The target was a putative transcriptional regulator from Lewinellaceae, possibly a single domain of it. Its binding site combined hydrophobic strand residues, bordered by charges, with neighbouring loops and a helical stretch rich in aromatic rings.

Target sequence: MKEALLISVKPQYVDRILDGTKTIELRKVKPRQADVQLVIIYCTYPNKEVACICKIEEILEMNPTDLWNNYNDWLGIEKASFFDYYQKSTKAVGIKIKDVVALPHELSLDEVRRRLPGFSPPQTYQYVSYKTLHACFADYSTHFIKNAPNTAPSSSRR

Starting minibinder, 90 residues: MSREEREARRKRLIERNVEILKKELEEYLKGEEDTASRLIIYFLLDLPDEEFREAFMKANGMSEEELKKLVEEVAKTAEEVEKEEEKEEQ

Binder helix 1 lay along the target strand around Val101, while helix 2 reached across target Ile53, Tyr130, His134 and Phe137. Each variant was made from, and compared with, the best binder so far, called the template. All structures and binding effects were computed, and none was measured in an experiment.

## Variant 1: positions 42, 48 and 50

Changing tyrosine 42 to phenylalanine, proline 48 to glycine and glutamate 50 to proline had a negative predicted effect. Phe42 still met target Ile53 and Val101, and position 50 had no lasting contact in either form. Gly48 lost proline's contact with target Tyr140 and only grazed His143. A looser loop may have contributed, though no substitution was tested alone.

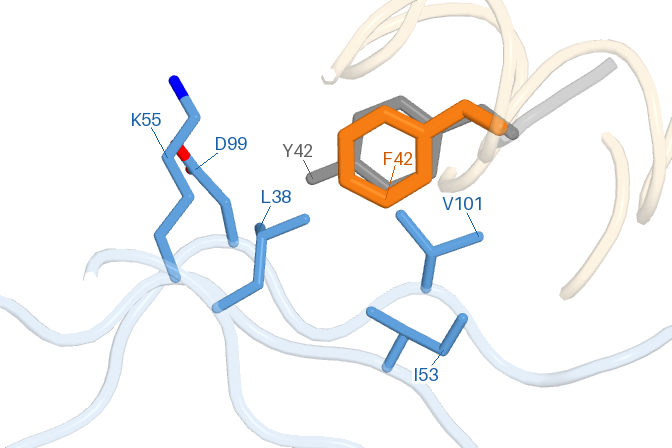
Tyrosine 42 (gray, old) to phenylalanine (orange, new), with target residues including Ile53 and Val101 in blue. These views use one predicted model apiece and draw its polar contacts as dashes; the text follows the consensus of the predictions, so the two can differ.

## Variant 2: position 89

With glutamate 89 changed to lysine, the binder was predicted to bind far more weakly. Glutamate had rested against target Met1 and hydrogen-bonded to its backbone; lysine hardly reached it, and the binder shifted. A positive charge was plausibly unwelcome beside the target's amino terminus and Lys2.

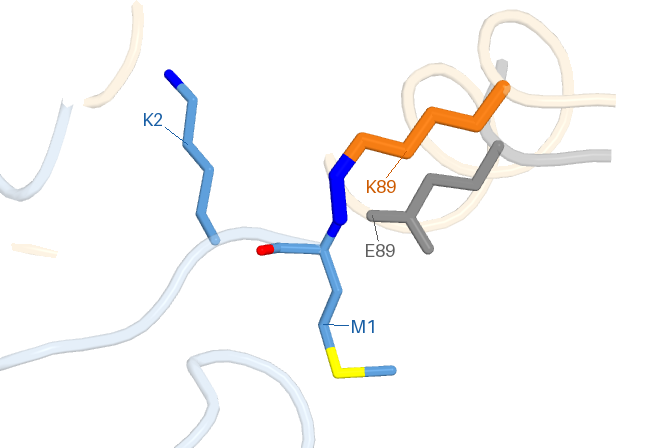
Glutamate 89 to lysine near target Met1 and Lys2, with the old binder overlaid on the new pose.

## Variant 3: positions 20 and 21

The substitutions isoleucine 20 to valine and leucine 21 to proline made binding much less likely, by the model. Both original side chains had touched target Val101, with Ile20 also reaching Asp99. The variant could not be placed reliably. Proline lacks the backbone hydrogen that a helix needs, so it may have disrupted helix 1.

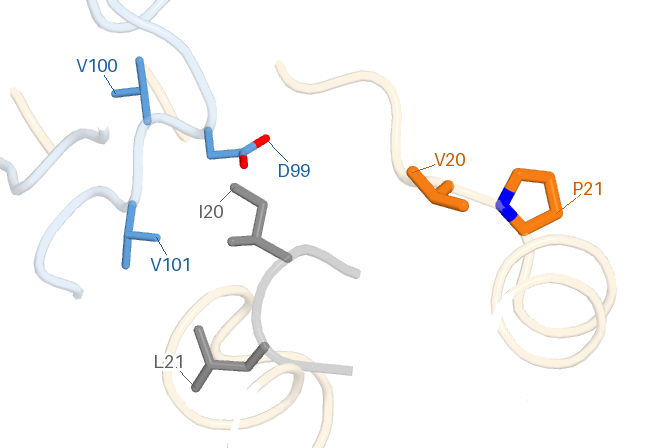
Isoleucine 20 to valine and leucine 21 to proline, overlaid on the earlier pose beside target Asp99 and Val101.

## Variant 4: positions 8 and 40

Alanine 8 to glutamate, with isoleucine 40 to leucine, had a positive predicted effect, and both entered the template. Position 8 stayed out of steady contact, and Leu40 leaned on target His134 as isoleucine had. Elsewhere, binder Lys68 gained target Phe144, while binder Ile41 lost target His134. Leucine suits helices better than isoleucine, which may have helped, but the credit could not be divided.

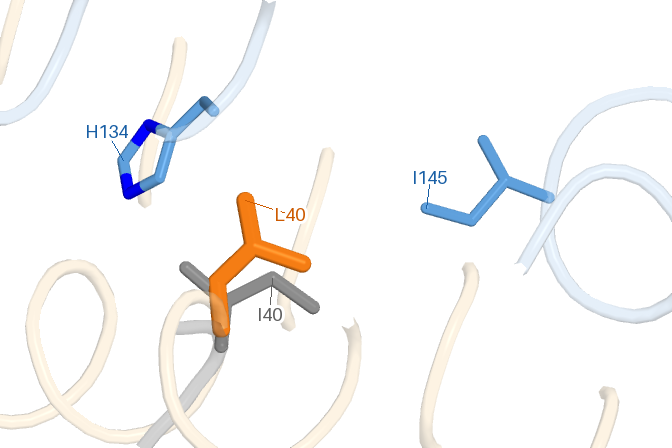
Isoleucine 40 to leucine, with target His134 and Ile145.

## Variant 5: positions 13, 24 and 49

Together, leucine 13 to phenylalanine, glutamate 24 to serine and aspartate 49 to threonine gave much weaker predicted binding. Phe13 kept target Ala102 and added Leu18. However, Ser24 gave up the salt bridge to target Lys55, and Thr49 retained target Pro104 but lost the hydrogen bond to His105. The polar losses probably outweighed the added packing.

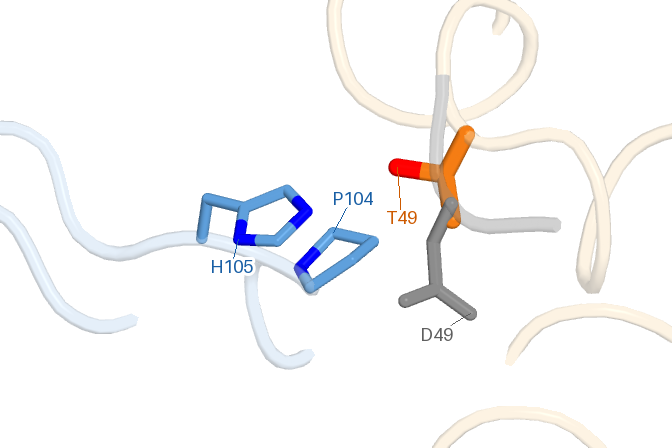
Aspartate 49 to threonine beside target Pro104 and His105.

## Variant 6: positions 34 and 46

The predicted effect of aspartate 34 to asparagine and aspartate 46 to serine was negative. Asp34 had formed a salt bridge with target Lys2, whereas neutral Asn34 merely brushed target Lys55. The binder shifted, taking position 46 from target Pro104 to Tyr140 and Ser141. Either substitution could have unsettled helix 2.

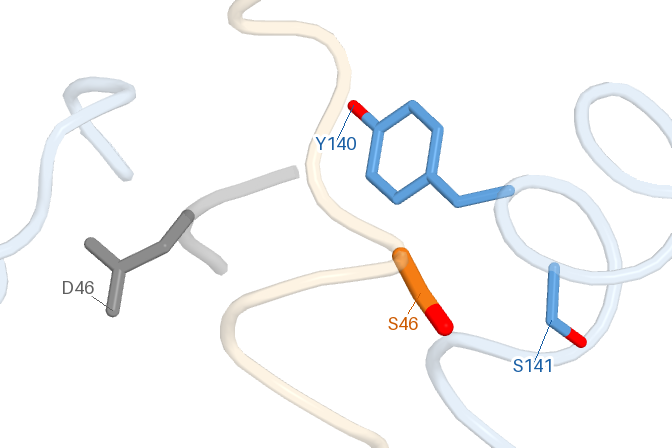
Aspartate 46 to serine near target Tyr140 and Ser141, with the old binder overlaid on the new pose.

## Variant 7: position 89

Changing glutamate 89 to tyrosine left predicted binding about the same, and the template kept glutamate. Tyr89 preserved the hydrogen bond to the backbone of target Met1, though not the packing. Set beside the lysine result, this suggested that a negative charge was dispensable, while keeping that bond or avoiding a positive charge mattered.

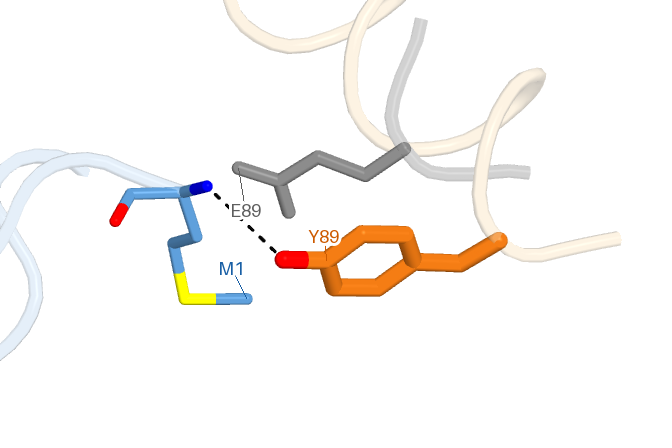
Glutamate 89 to tyrosine beside target Met1.

## Variant 8: positions 17 and 68

A variant carrying asparagine 17 to valine and lysine 68 to phenylalanine was far less likely to bind, by the model. Asn17 had touched target Val101 and hydrogen-bonded to the Ala102 backbone, while binder Lys68 had lain against target Phe144. No dependable arrangement emerged afterwards. Valine's side chain cannot form a hydrogen bond, a plausible cause, although Phe68 may also have interfered.

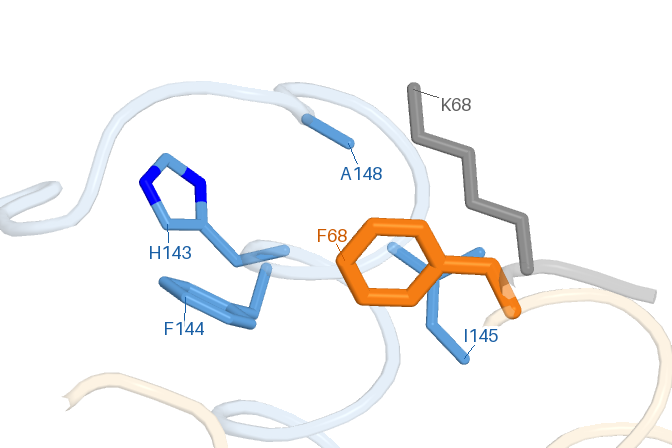
Lysine 68 to phenylalanine, with target His143, Phe144 and Ile145.

## Variant 9: positions 16 and 42

Arginine 16 to asparagine, with tyrosine 42 to arginine, had a strongly negative predicted effect. Arg16 had hydrogen-bonded to the target backbone at Leu18 and Val100, and binder Tyr42 had covered target Val101. The variant's placement was uncertain. Asparagine was probably too short to make those bonds, and Arg42 may have brought charge onto a hydrophobic patch.

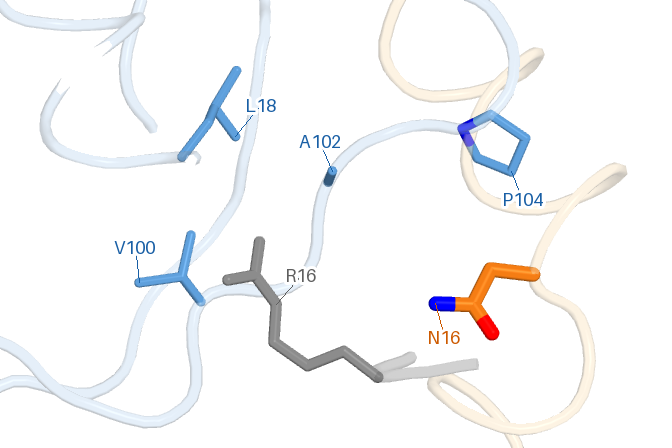
Arginine 16 to asparagine, overlaid on the earlier pose near target Leu18 and Val100.

## Variant 10: position 46

With aspartate 46 changed to asparagine, the binder was predicted to bind more tightly and became the template. Both side chains met target Pro104. Binder Ile41 and Leu44 gained target His134 and Ala138, respectively, while binder Asp34 traded its salt bridge with target Lys2 for a backbone hydrogen bond. A neutral amide may have been easier to bury beside proline than a charge.

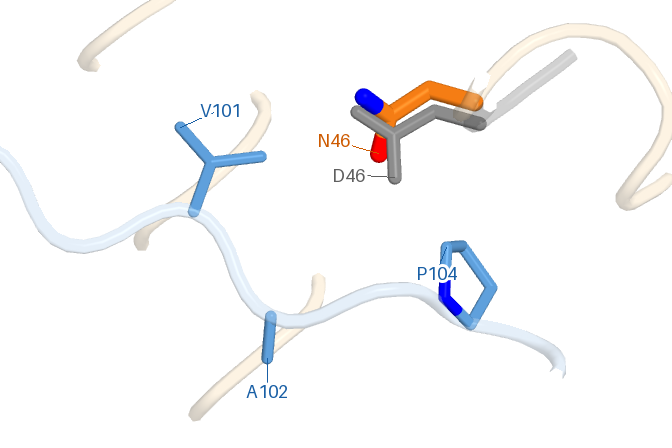
Aspartate 46 to asparagine, with target Val101, Ala102 and Pro104.

## Variant 11: positions 40 and 44

Predicted binding weakened sharply on changing leucine 40 to tyrosine and leucine 44 to methionine. Position 40 left target His134 for Leu38, Ile53 and Val101, hydrogen-bonding to the Asp99 backbone. Position 44 abandoned target His134, Phe137 and Ala138 for Val101. This face of helix 2 had apparently moved toward the target's strands, where the new contacts seemed a poor exchange.

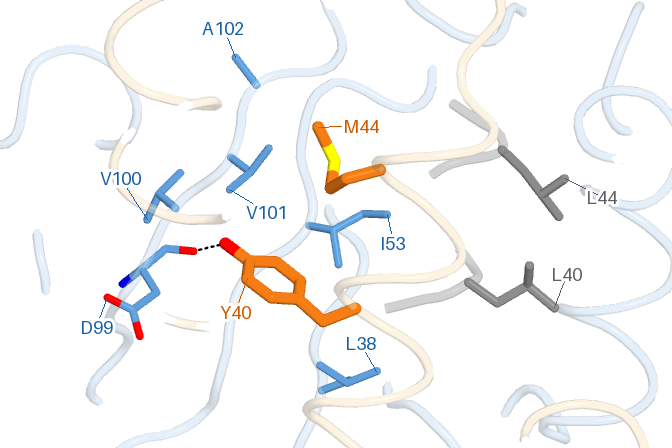
Leucine 40 to tyrosine and leucine 44 to methionine near target Ile53 and Val101, with the old binder overlaid on the new pose.

## Variant 12: positions 24 and 41

Glutamate 24 to aspartate and isoleucine 41 to leucine made binding far less likely, by the model. Asp24 kept the salt bridge to target Lys55 and remained near the like-charged Asp99. Binder Ile41 had nestled among target Tyr130, Leu133, His134 and Phe137, but Leu41 found no steady partner as the binder shifted. Leucine's different branching may have fitted poorly in this setting.

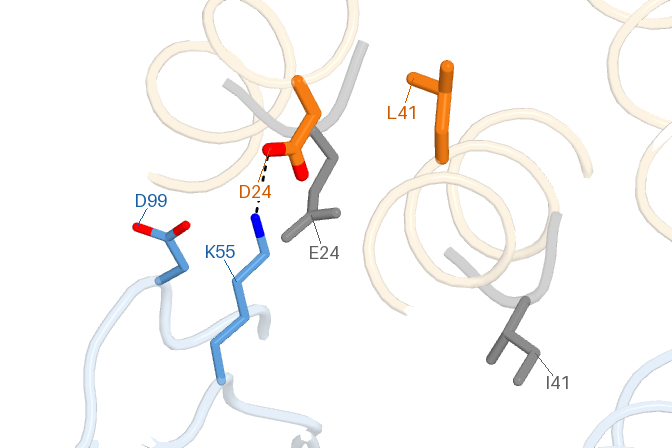
Glutamate 24 to aspartate and isoleucine 41 to leucine, with target Lys55 and Asp99 and the old binder overlaid on the new pose.

## Variant 13: position 72

The predicted effect of glutamate 72 to alanine was essentially neutral, so the template stood. Neither side chain, on helix 4, made lasting contact with the target, which probably explained the tolerance.

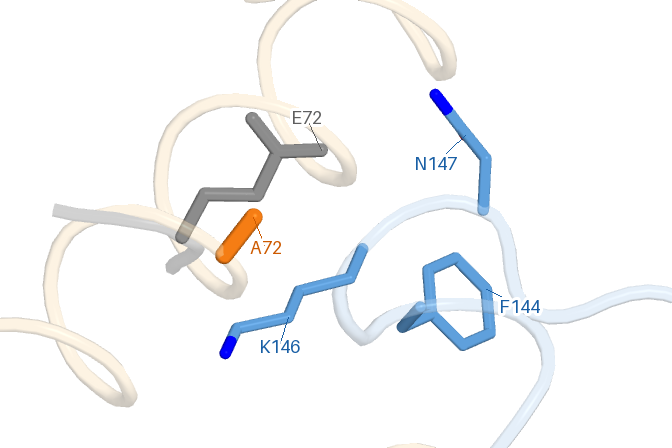
Glutamate 72 to alanine, with target Phe144, Lys146 and Asn147.

## Variant 14: positions 24, 40 and 41

Combining glutamate 24 to aspartate, leucine 40 to tyrosine and isoleucine 41 to leucine gave tighter predicted binding, and all three joined the template. Asp24 bridged to target Lys55, now clear of Asp99. Tyr40 stayed on target His134, while Leu41 kept target Tyr130 and Leu133 and exchanged His134 and Phe137 for Ile53.

Each substitution had appeared in a much poorer variant, and only Tyr40 separated this design from variant 12. The neighbours at 40 and 41 may therefore have fitted as a pair, a reminder that a substitution's value depends on its surroundings.

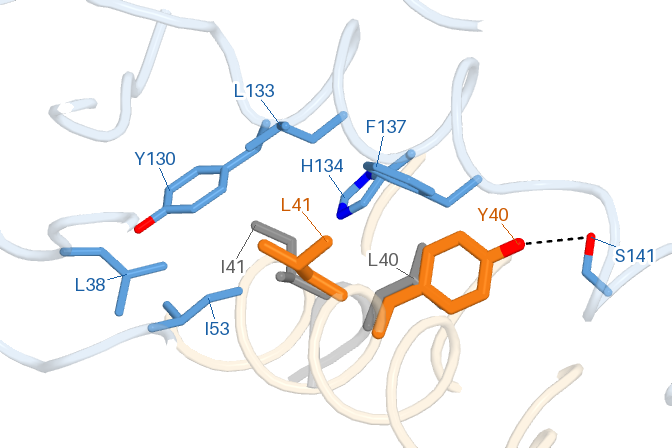
Leucine 40 to tyrosine and isoleucine 41 to leucine among target Ile53, Tyr130, Leu133 and His134.

## Variant 15: position 44

After a change of leucine 44 to valine, the binder was predicted to bind about as tightly, and leucine was retained. Val44 held target Phe137 and swapped His134 for Tyr140, suggesting that a smaller hydrophobic side chain could also serve on this aromatic surface.

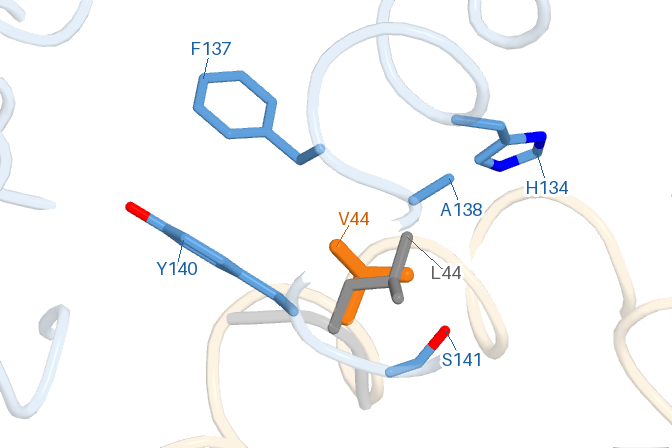
Leucine 44 to valine beside target His134, Phe137 and Tyr140.

## The resulting binder

Variant 14 was the best overall and was predicted to bind far more tightly than the starting design. It carried alanine 8 to glutamate, glutamate 24 to aspartate, isoleucine 40 to tyrosine (by way of leucine), isoleucine 41 to leucine and aspartate 46 to asparagine.

Final sequence: MSREEREERRKRLIERNVEILKKDLEEYLKGEEDTASRLYLYFLLNLPDEEFREAFMKANGMSEEELKKLVEEVAKTAEEVEKEEEKEEQ

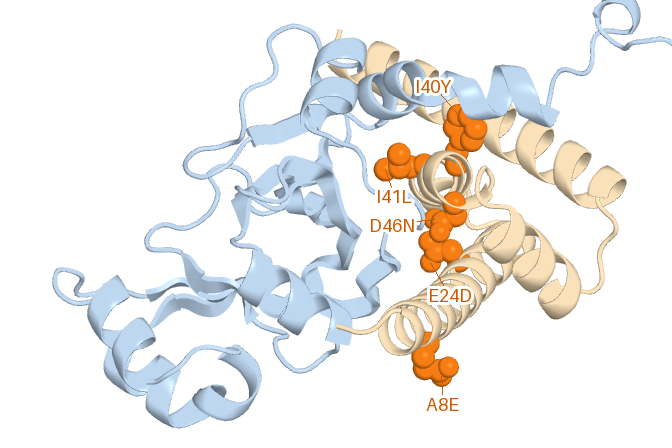
The final complex, with the target pale blue, the binder pale orange and side chains that differ from the start as orange spheres.

The predictions favored a hydrophobic face on binder helix 2: Tyr40 together with Leu41 against target His134, Ile53, Tyr130 and Leu133, an aromatic ring at 42 on target Val101, and leucine or valine at 44 joining Leu45 on target Phe137. Beside target Pro104, they preferred asparagine to aspartate at 46.

Around that core, the favored designs kept binder Arg16 and Asn17 bonded to the target backbone, an acid at 24 facing target Lys55, Asp49 at target His105, and a hydrogen-bonding side chain at 89 for target Met1. The clearest substitution to avoid was lysine at 89. Proline in helix 1, arginine at 42, glycine at 48 and removal of the polar anchors also accompanied weaker predicted binding, although each was tried only alongside other substitutions.